Biochemist: The target is a type II toxin-antitoxin system RelE/ParE family toxin from Methylococcaceae.

Target sequence: MPQVIWSHEALDDLARLVNFLEEKSSPTAKKARKAIIEATKIIEQFPESGKIIYENPKTWEVYAEFGRSAYVVRYRVKANGNAVILRVWHGKENR

Starting minibinder: MVEISERDARRIERRALEILRRARDRSPEGRSLAARVVLGAINLFEESGDPERAYNLAKAGLRIDLDPELARRAREVVARYERERRR

Predicted starting complex, target first:
Amino acid sequence: MPQVIWSHEALDDLARLVNFLEEKSSPTAKKARKAIIEATKIIEQFPESGKIIYENPKTWEVYAEFGRSAYVVRYRVKANGNAVILRVWHGKENR
Amino acid sequence: MVEISERDARRIERRALEILRRARDRSPEGRSLAARVVLGAINLFEESGDPERAYNLAKAGLRIDLDPELARRAREVVARYERERRR
Repeated sequence: MPQVIWSHEALDDLARLVNFLEEKSSPTAKKARKAIIEATKIIEQFPESGKIIYENPKTWEVYAEFGRSAYVVRYRVKANGNAVILRVWHGKENR
Repeated sequence: MVEISERDARRIERRALEILRRARDRSPEGRSLAARVVLGAINLFEESGDPERAYNLAKAGLRIDLDPELARRAREVVARYERERRR
């Protein structure tokens, strides 16, 4: 049973990224899709392995790197150990 | 328990169905990523107490069949919903 919950905001984010990447039939877009898939698997298996970016509430990020770019997956971990993905975005957006 | 508004639920369902339909002719990676959106939506609806939306997405996922993981999950969701409905 997957222990990753997607917020509706994160699903909206991912949907927009999927649509954007569908318009790009390039090797870079293929790498980006694979990187995002792998980042979500890391969060499922090792939720506390991400980079801590805030302490209150504790918030993590995993970077789905492809070439010189990355997508950022921001999430929290609930007390029961389940991850909740909050947002997903392209790393060239300032954050 | 996860709570979402009816408006947000309708938006997520619409977007997930659109992505599912459009991914049909994409590369294996494109289909796999689209399947992640659909799986996420199915799981969100189940966690938010909306088994009918989860069922509808699951049926659509079986019809279009983007990805083995989505197909496996969708079969479980459909079977559970139809069994409970017969009772």

Structural biologist: Every structure here, and every gain, loss or lack of change, is computed rather than measured.

Biochemist: Take the binder mutations L33K and R36S. L33 nestles against target V18, R33, I36 and I37, while R36 sits near the like charge of target K41.

Structural biologist: Predicted binding is far weaker, and the variant cannot be placed reliably. Putting a charge into that largely hydrophobic patch probably hurts, though the mutations aren't separated.

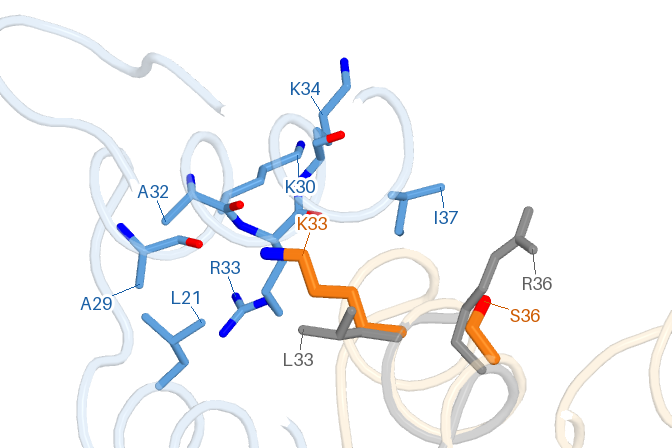
L33K and R36S laid onto the earlier pose near target K30, R33 and I37, with old side chains gray, new ones orange and target residues blue. Here and below, any dashes link polar atoms that lie close in one sampled model; the text follows the consensus of the predictions, so the two can differ.

Biochemist: What about R26W? This loop arginine leans on target E22 and forms a salt bridge with it.

Structural biologist: Predicted affinity rises, making this the running best. W26 lies against target V18, N19 and E22. Its broad ring may bury enough surface to outweigh losing both that bridge and binder R22's bridge to E22.

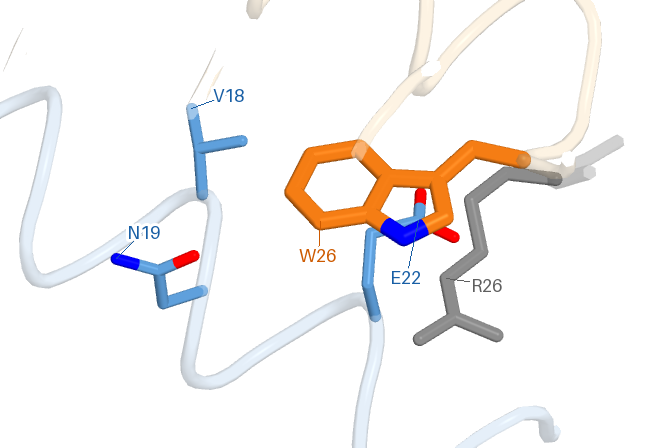
R26W beside target V18, N19 and E22.

Biochemist: And V2Y with R15K? V2 has no consistent partner; R15 rests against target D12 and pairs with its charge.

Structural biologist: The variant outperforms in silico, so both mutations join the running best. K15 keeps the salt bridge and Y2 finds no steady contact, leaving the gain unexplained.

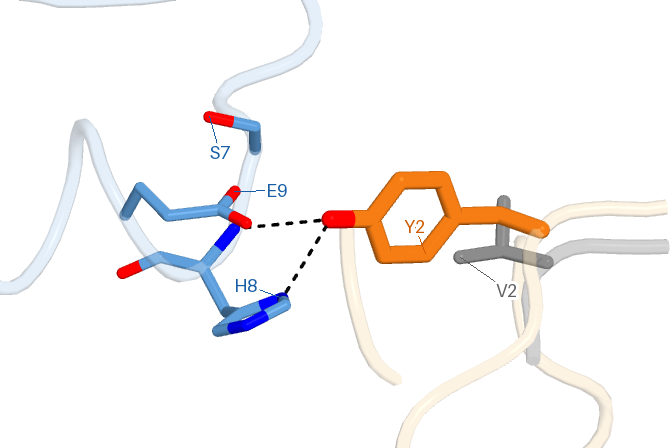
V2Y near target S7, H8 and E9.

Biochemist: Suppose that unattached tyrosine changes again, with Y2N?

Structural biologist: Predicted binding is weaker. N2 grazes target K78, and binder L44 loses target L11. The contacts don't show why tyrosine fares better.

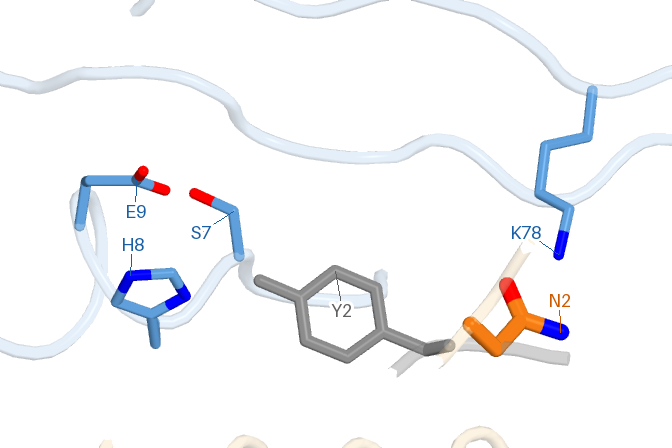
Y2N with target S7, H8, E9 and K78.

Biochemist: How about E29N and L44A? In the second helix, E29 touches target K30, and L44 covers target H8 and L11.

Structural biologist: They are predicted to destabilize the complex severely. N29 only brushes target K34 and I37, and A44 skims target I5 and W6. Lost hydrophobic cover or lost negative charge among lysines could be responsible.

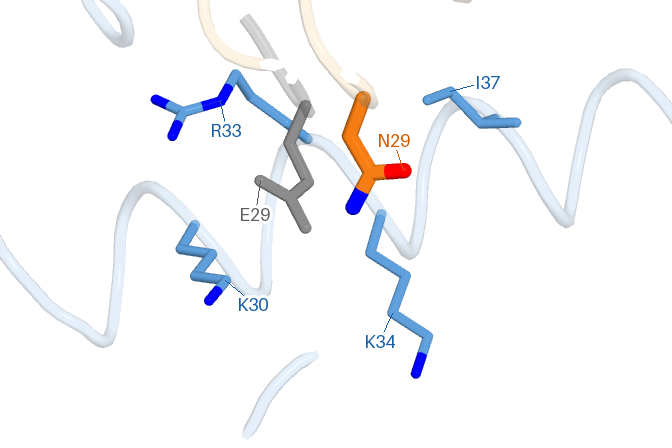
E29N near target K30, R33, K34 and I37.

Biochemist: G40 hardly reaches target W6 and L11, and A41 just grazes L11. What do G40Y and A41I do?

Structural biologist: Predicted affinity falls sharply, although Y40 meets target W6 and L14, and I41 presses on L11. The binder's helix may need small residues here to sit close.

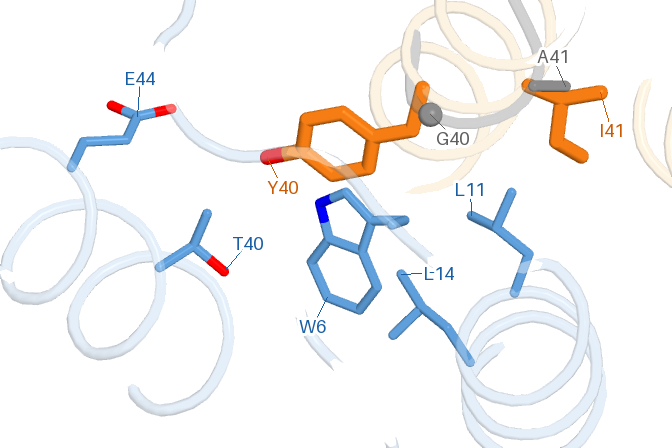
G40Y and A41I near target W6, L11 and L14.

Biochemist: And Y2P with I12V? Y2 has no regular partner, while I12, in the first helix, lies against target H8 and L11.

Structural biologist: This variant underperforms in silico. P2 stays unengaged, and V12 keeps H8 but loses L11. The shorter side chain may leave a gap, but either mutation could contribute.

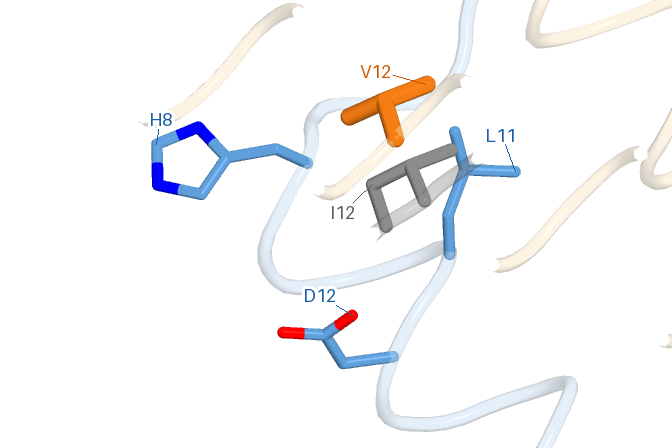
I12V beside target H8, L11 and D12.

Biochemist: R11 forms a salt bridge with target D12. What happens with R11Y?

Structural biologist: Predicted binding weakens. Y11 touches D12 and hydrogen-bonds to it, but binder K15 loses its bridge too. A neutral hydroxyl seems a poor substitute for positive charge here.

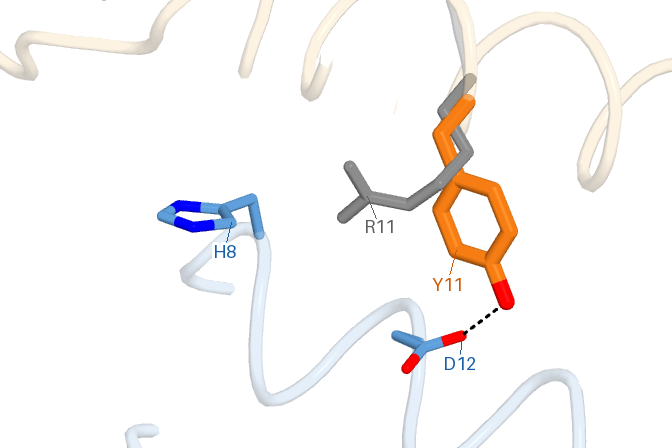
R11Y with target H8 and D12.

Biochemist: What of K15H and I19T? K15 pairs with target D12, and I19 rests on target A15.

Structural biologist: The variant underperforms badly in silico, with no trustworthy binding arrangement. Histidine is mostly uncharged and threonine is less hydrophobic than isoleucine, so both contacts plausibly suffer.

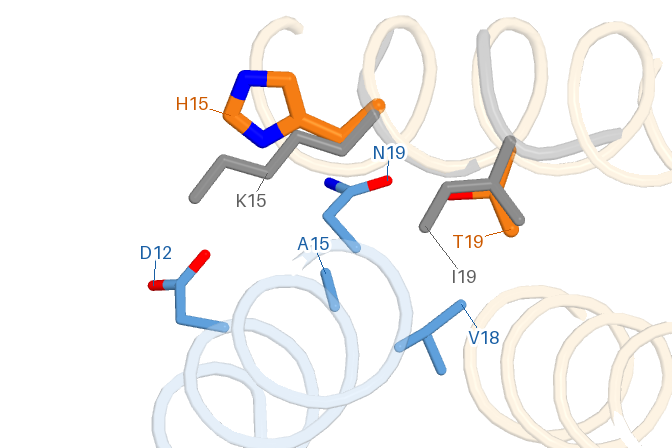
I19T and K15H laid onto the earlier pose near target D12, A15, V18 and N19.

Biochemist: Consider A41L alone, where the alanine lightly touches target L11.

Structural biologist: Predicted affinity drops steeply. L41 contacts L11, but the binder shifts: its I4 and D8 stop resting on target H8, and R11 loses its bridge to target D12. The extra bulk probably pushes it out of position.

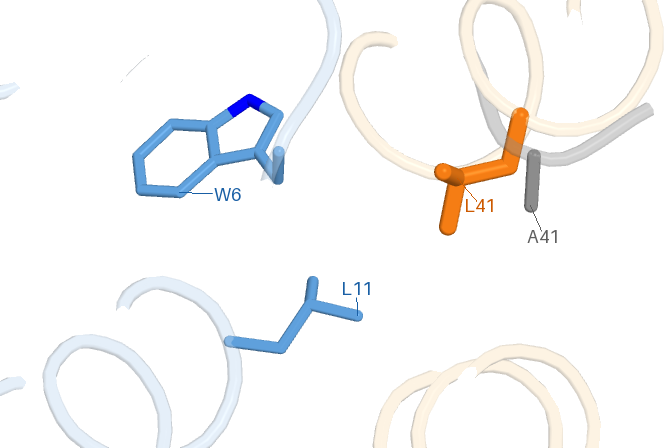
A41L near target W6 and L11, with the old binder laid onto the new pose.

Biochemist: And R11E, reversing a charge that pairs with target D12?

Structural biologist: It is predicted to destabilize the complex. The binder moves, and E11 lies against target H8 without the bridge. As with tyrosine, losing the positive charge is the likely cost.

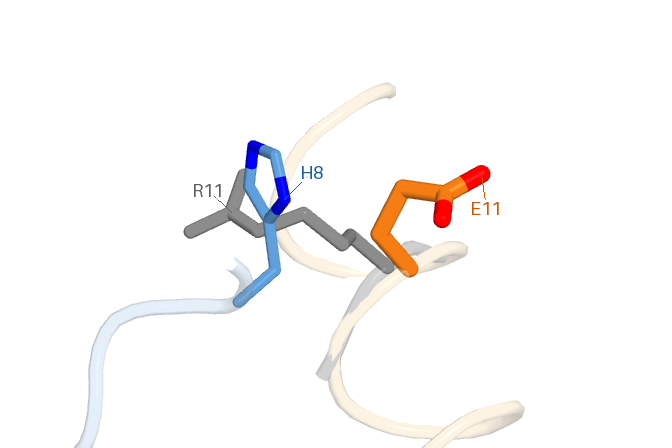
R11E beside target H8, with the old binder laid onto the new pose.

Biochemist: K15 also bridges to target D12. How does K15E fare?

Structural biologist: Predicted binding is weaker. E15 puts a negative charge near D12, presumably replacing attraction with repulsion, and binder I12 loses target L11.

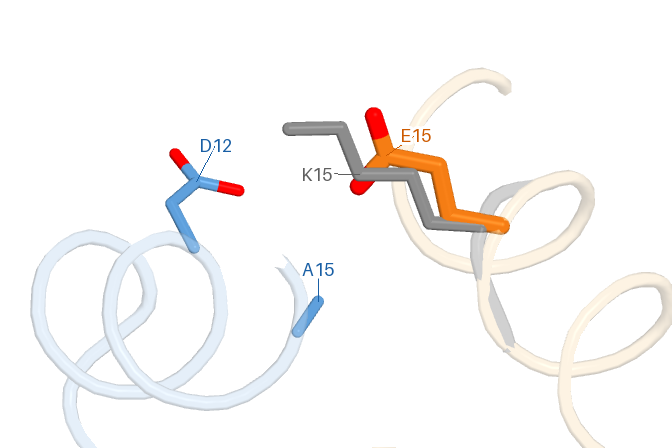
K15E near target D12 and A15.

Biochemist: What about I12L, exchanging isomers against target H8 and L11?

Structural biologist: Predicted affinity falls. L12 keeps L11 but loses H8, the reverse of valine. Isoleucine's shape seems suited to reaching both.

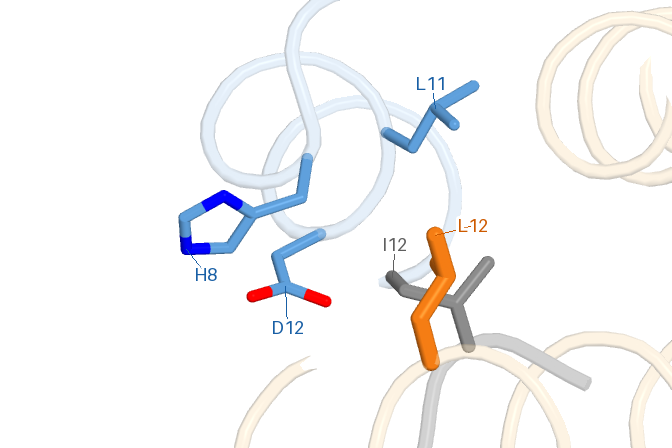
I12L with target H8, L11 and D12.

Biochemist: N43, in the second helix, just brushes target V4. And N43K?

Structural biologist: It underperforms in silico. K43 lies along target Q3 and I5 but gains no salt bridge. The contacts offer no clear explanation.

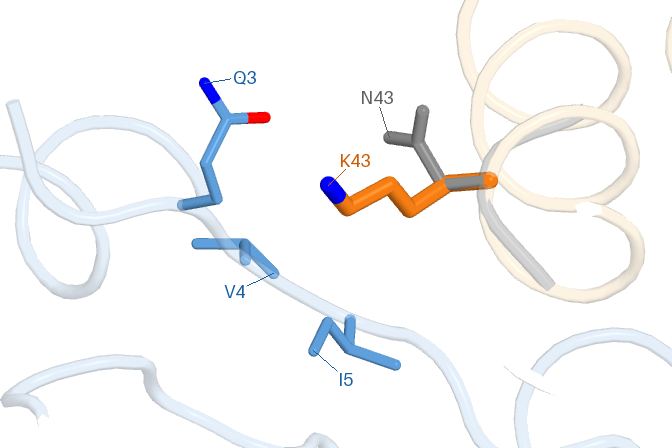
N43K near target Q3, V4 and I5.

Biochemist: What does R36L do? The arginine sits close to positively charged target K41.

Structural biologist: Predicted binding is far stronger, and this becomes the running best. L36 settles against target W6 and L14, probably trading repulsion for hydrophobic burial. Binder Y2 also reaches target H8, and E29 forms a salt bridge with target K30.

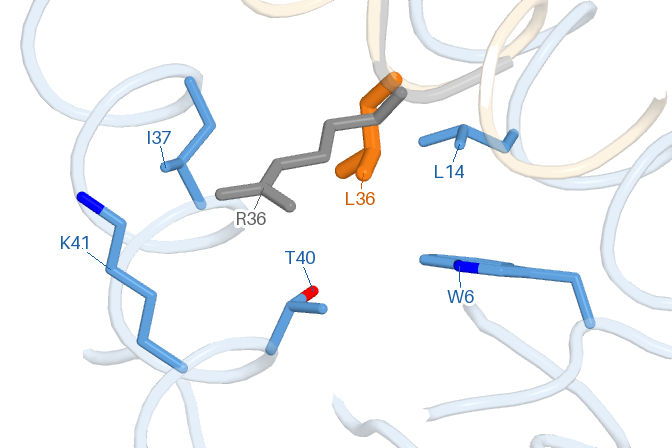
R36L with target W6, L14 and K41.

Biochemist: On that background, how about A41M, where alanine has only a glancing contact with target L11?

Structural biologist: It is predicted to destabilize the complex greatly. M41 touches L11, but binder Y2, I12 and I19 lose target H8, L11 and V18, respectively. Even a flexible side chain appears too large here.

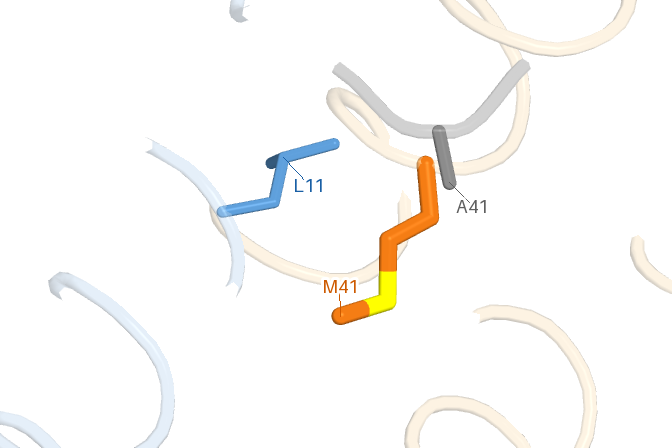
A41M beside target L11.

Biochemist: And I12L with L36 present? I12 again spans target H8 and L11.

Structural biologist: Predicted affinity falls. L12 keeps only L11, and binder Y2 swaps its contact with H8 for a hydrogen bond to target E9. Leucine's branching again seems a poorer fit.

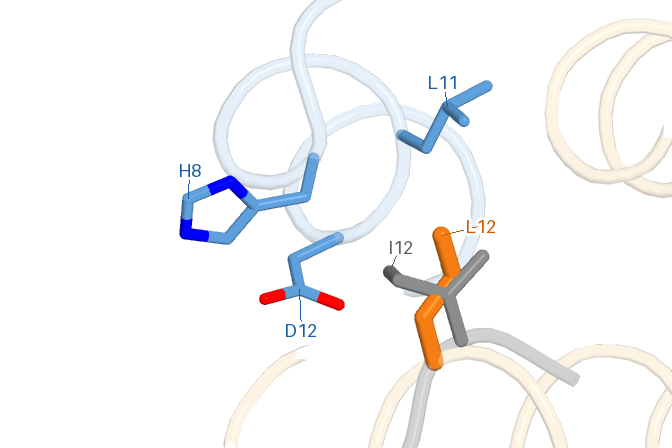
I12L near target H8, L11 and D12.

Biochemist: Which design comes out best overall?

Structural biologist: The one carrying V2Y, R15K, R26W and R36L. It far outperforms the start in silico, with a confidently predicted interface.

Its sequence: MYEISERDARRIERKALEILRRARDWSPEGRSLAALVVLGAINLFEESGDPERAYNLAKAGLRIDLDPELARRAREVVARYERERRR

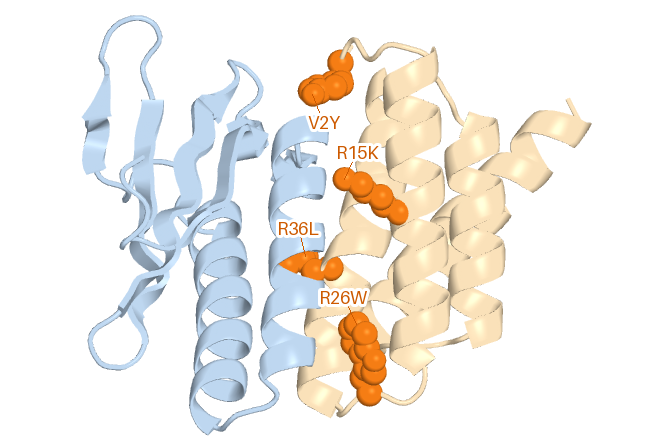
The final complex, with the target pale blue, the binder pale orange and side chains that differ from the start as orange spheres.

Biochemist: So what does this target want from a binder?

Structural biologist: The predictions favor hydrophobic cover across target W6, L11, L14 and V18. Binder L36 meets W6 and L14, and W26 covers V18 and E22. Isoleucine is preferred at binder position 12, spanning target H8 and L11. Binder I19, L33, V37 and L44 complete that surface, though their individual contributions aren't isolated.

Around it, the predictions favor positive side chains at binder positions 11 and 15, facing target D12, and tyrosine over asparagine at position 2, which ends up hydrogen-bonded to target H8. Binder position 41 is best left as alanine, and glycine is the cautious choice at 40. Avoid bulk there, acids facing target D12, arginine at binder position 36 and lysine at 43, and be wary of polar replacements at 19 and 33.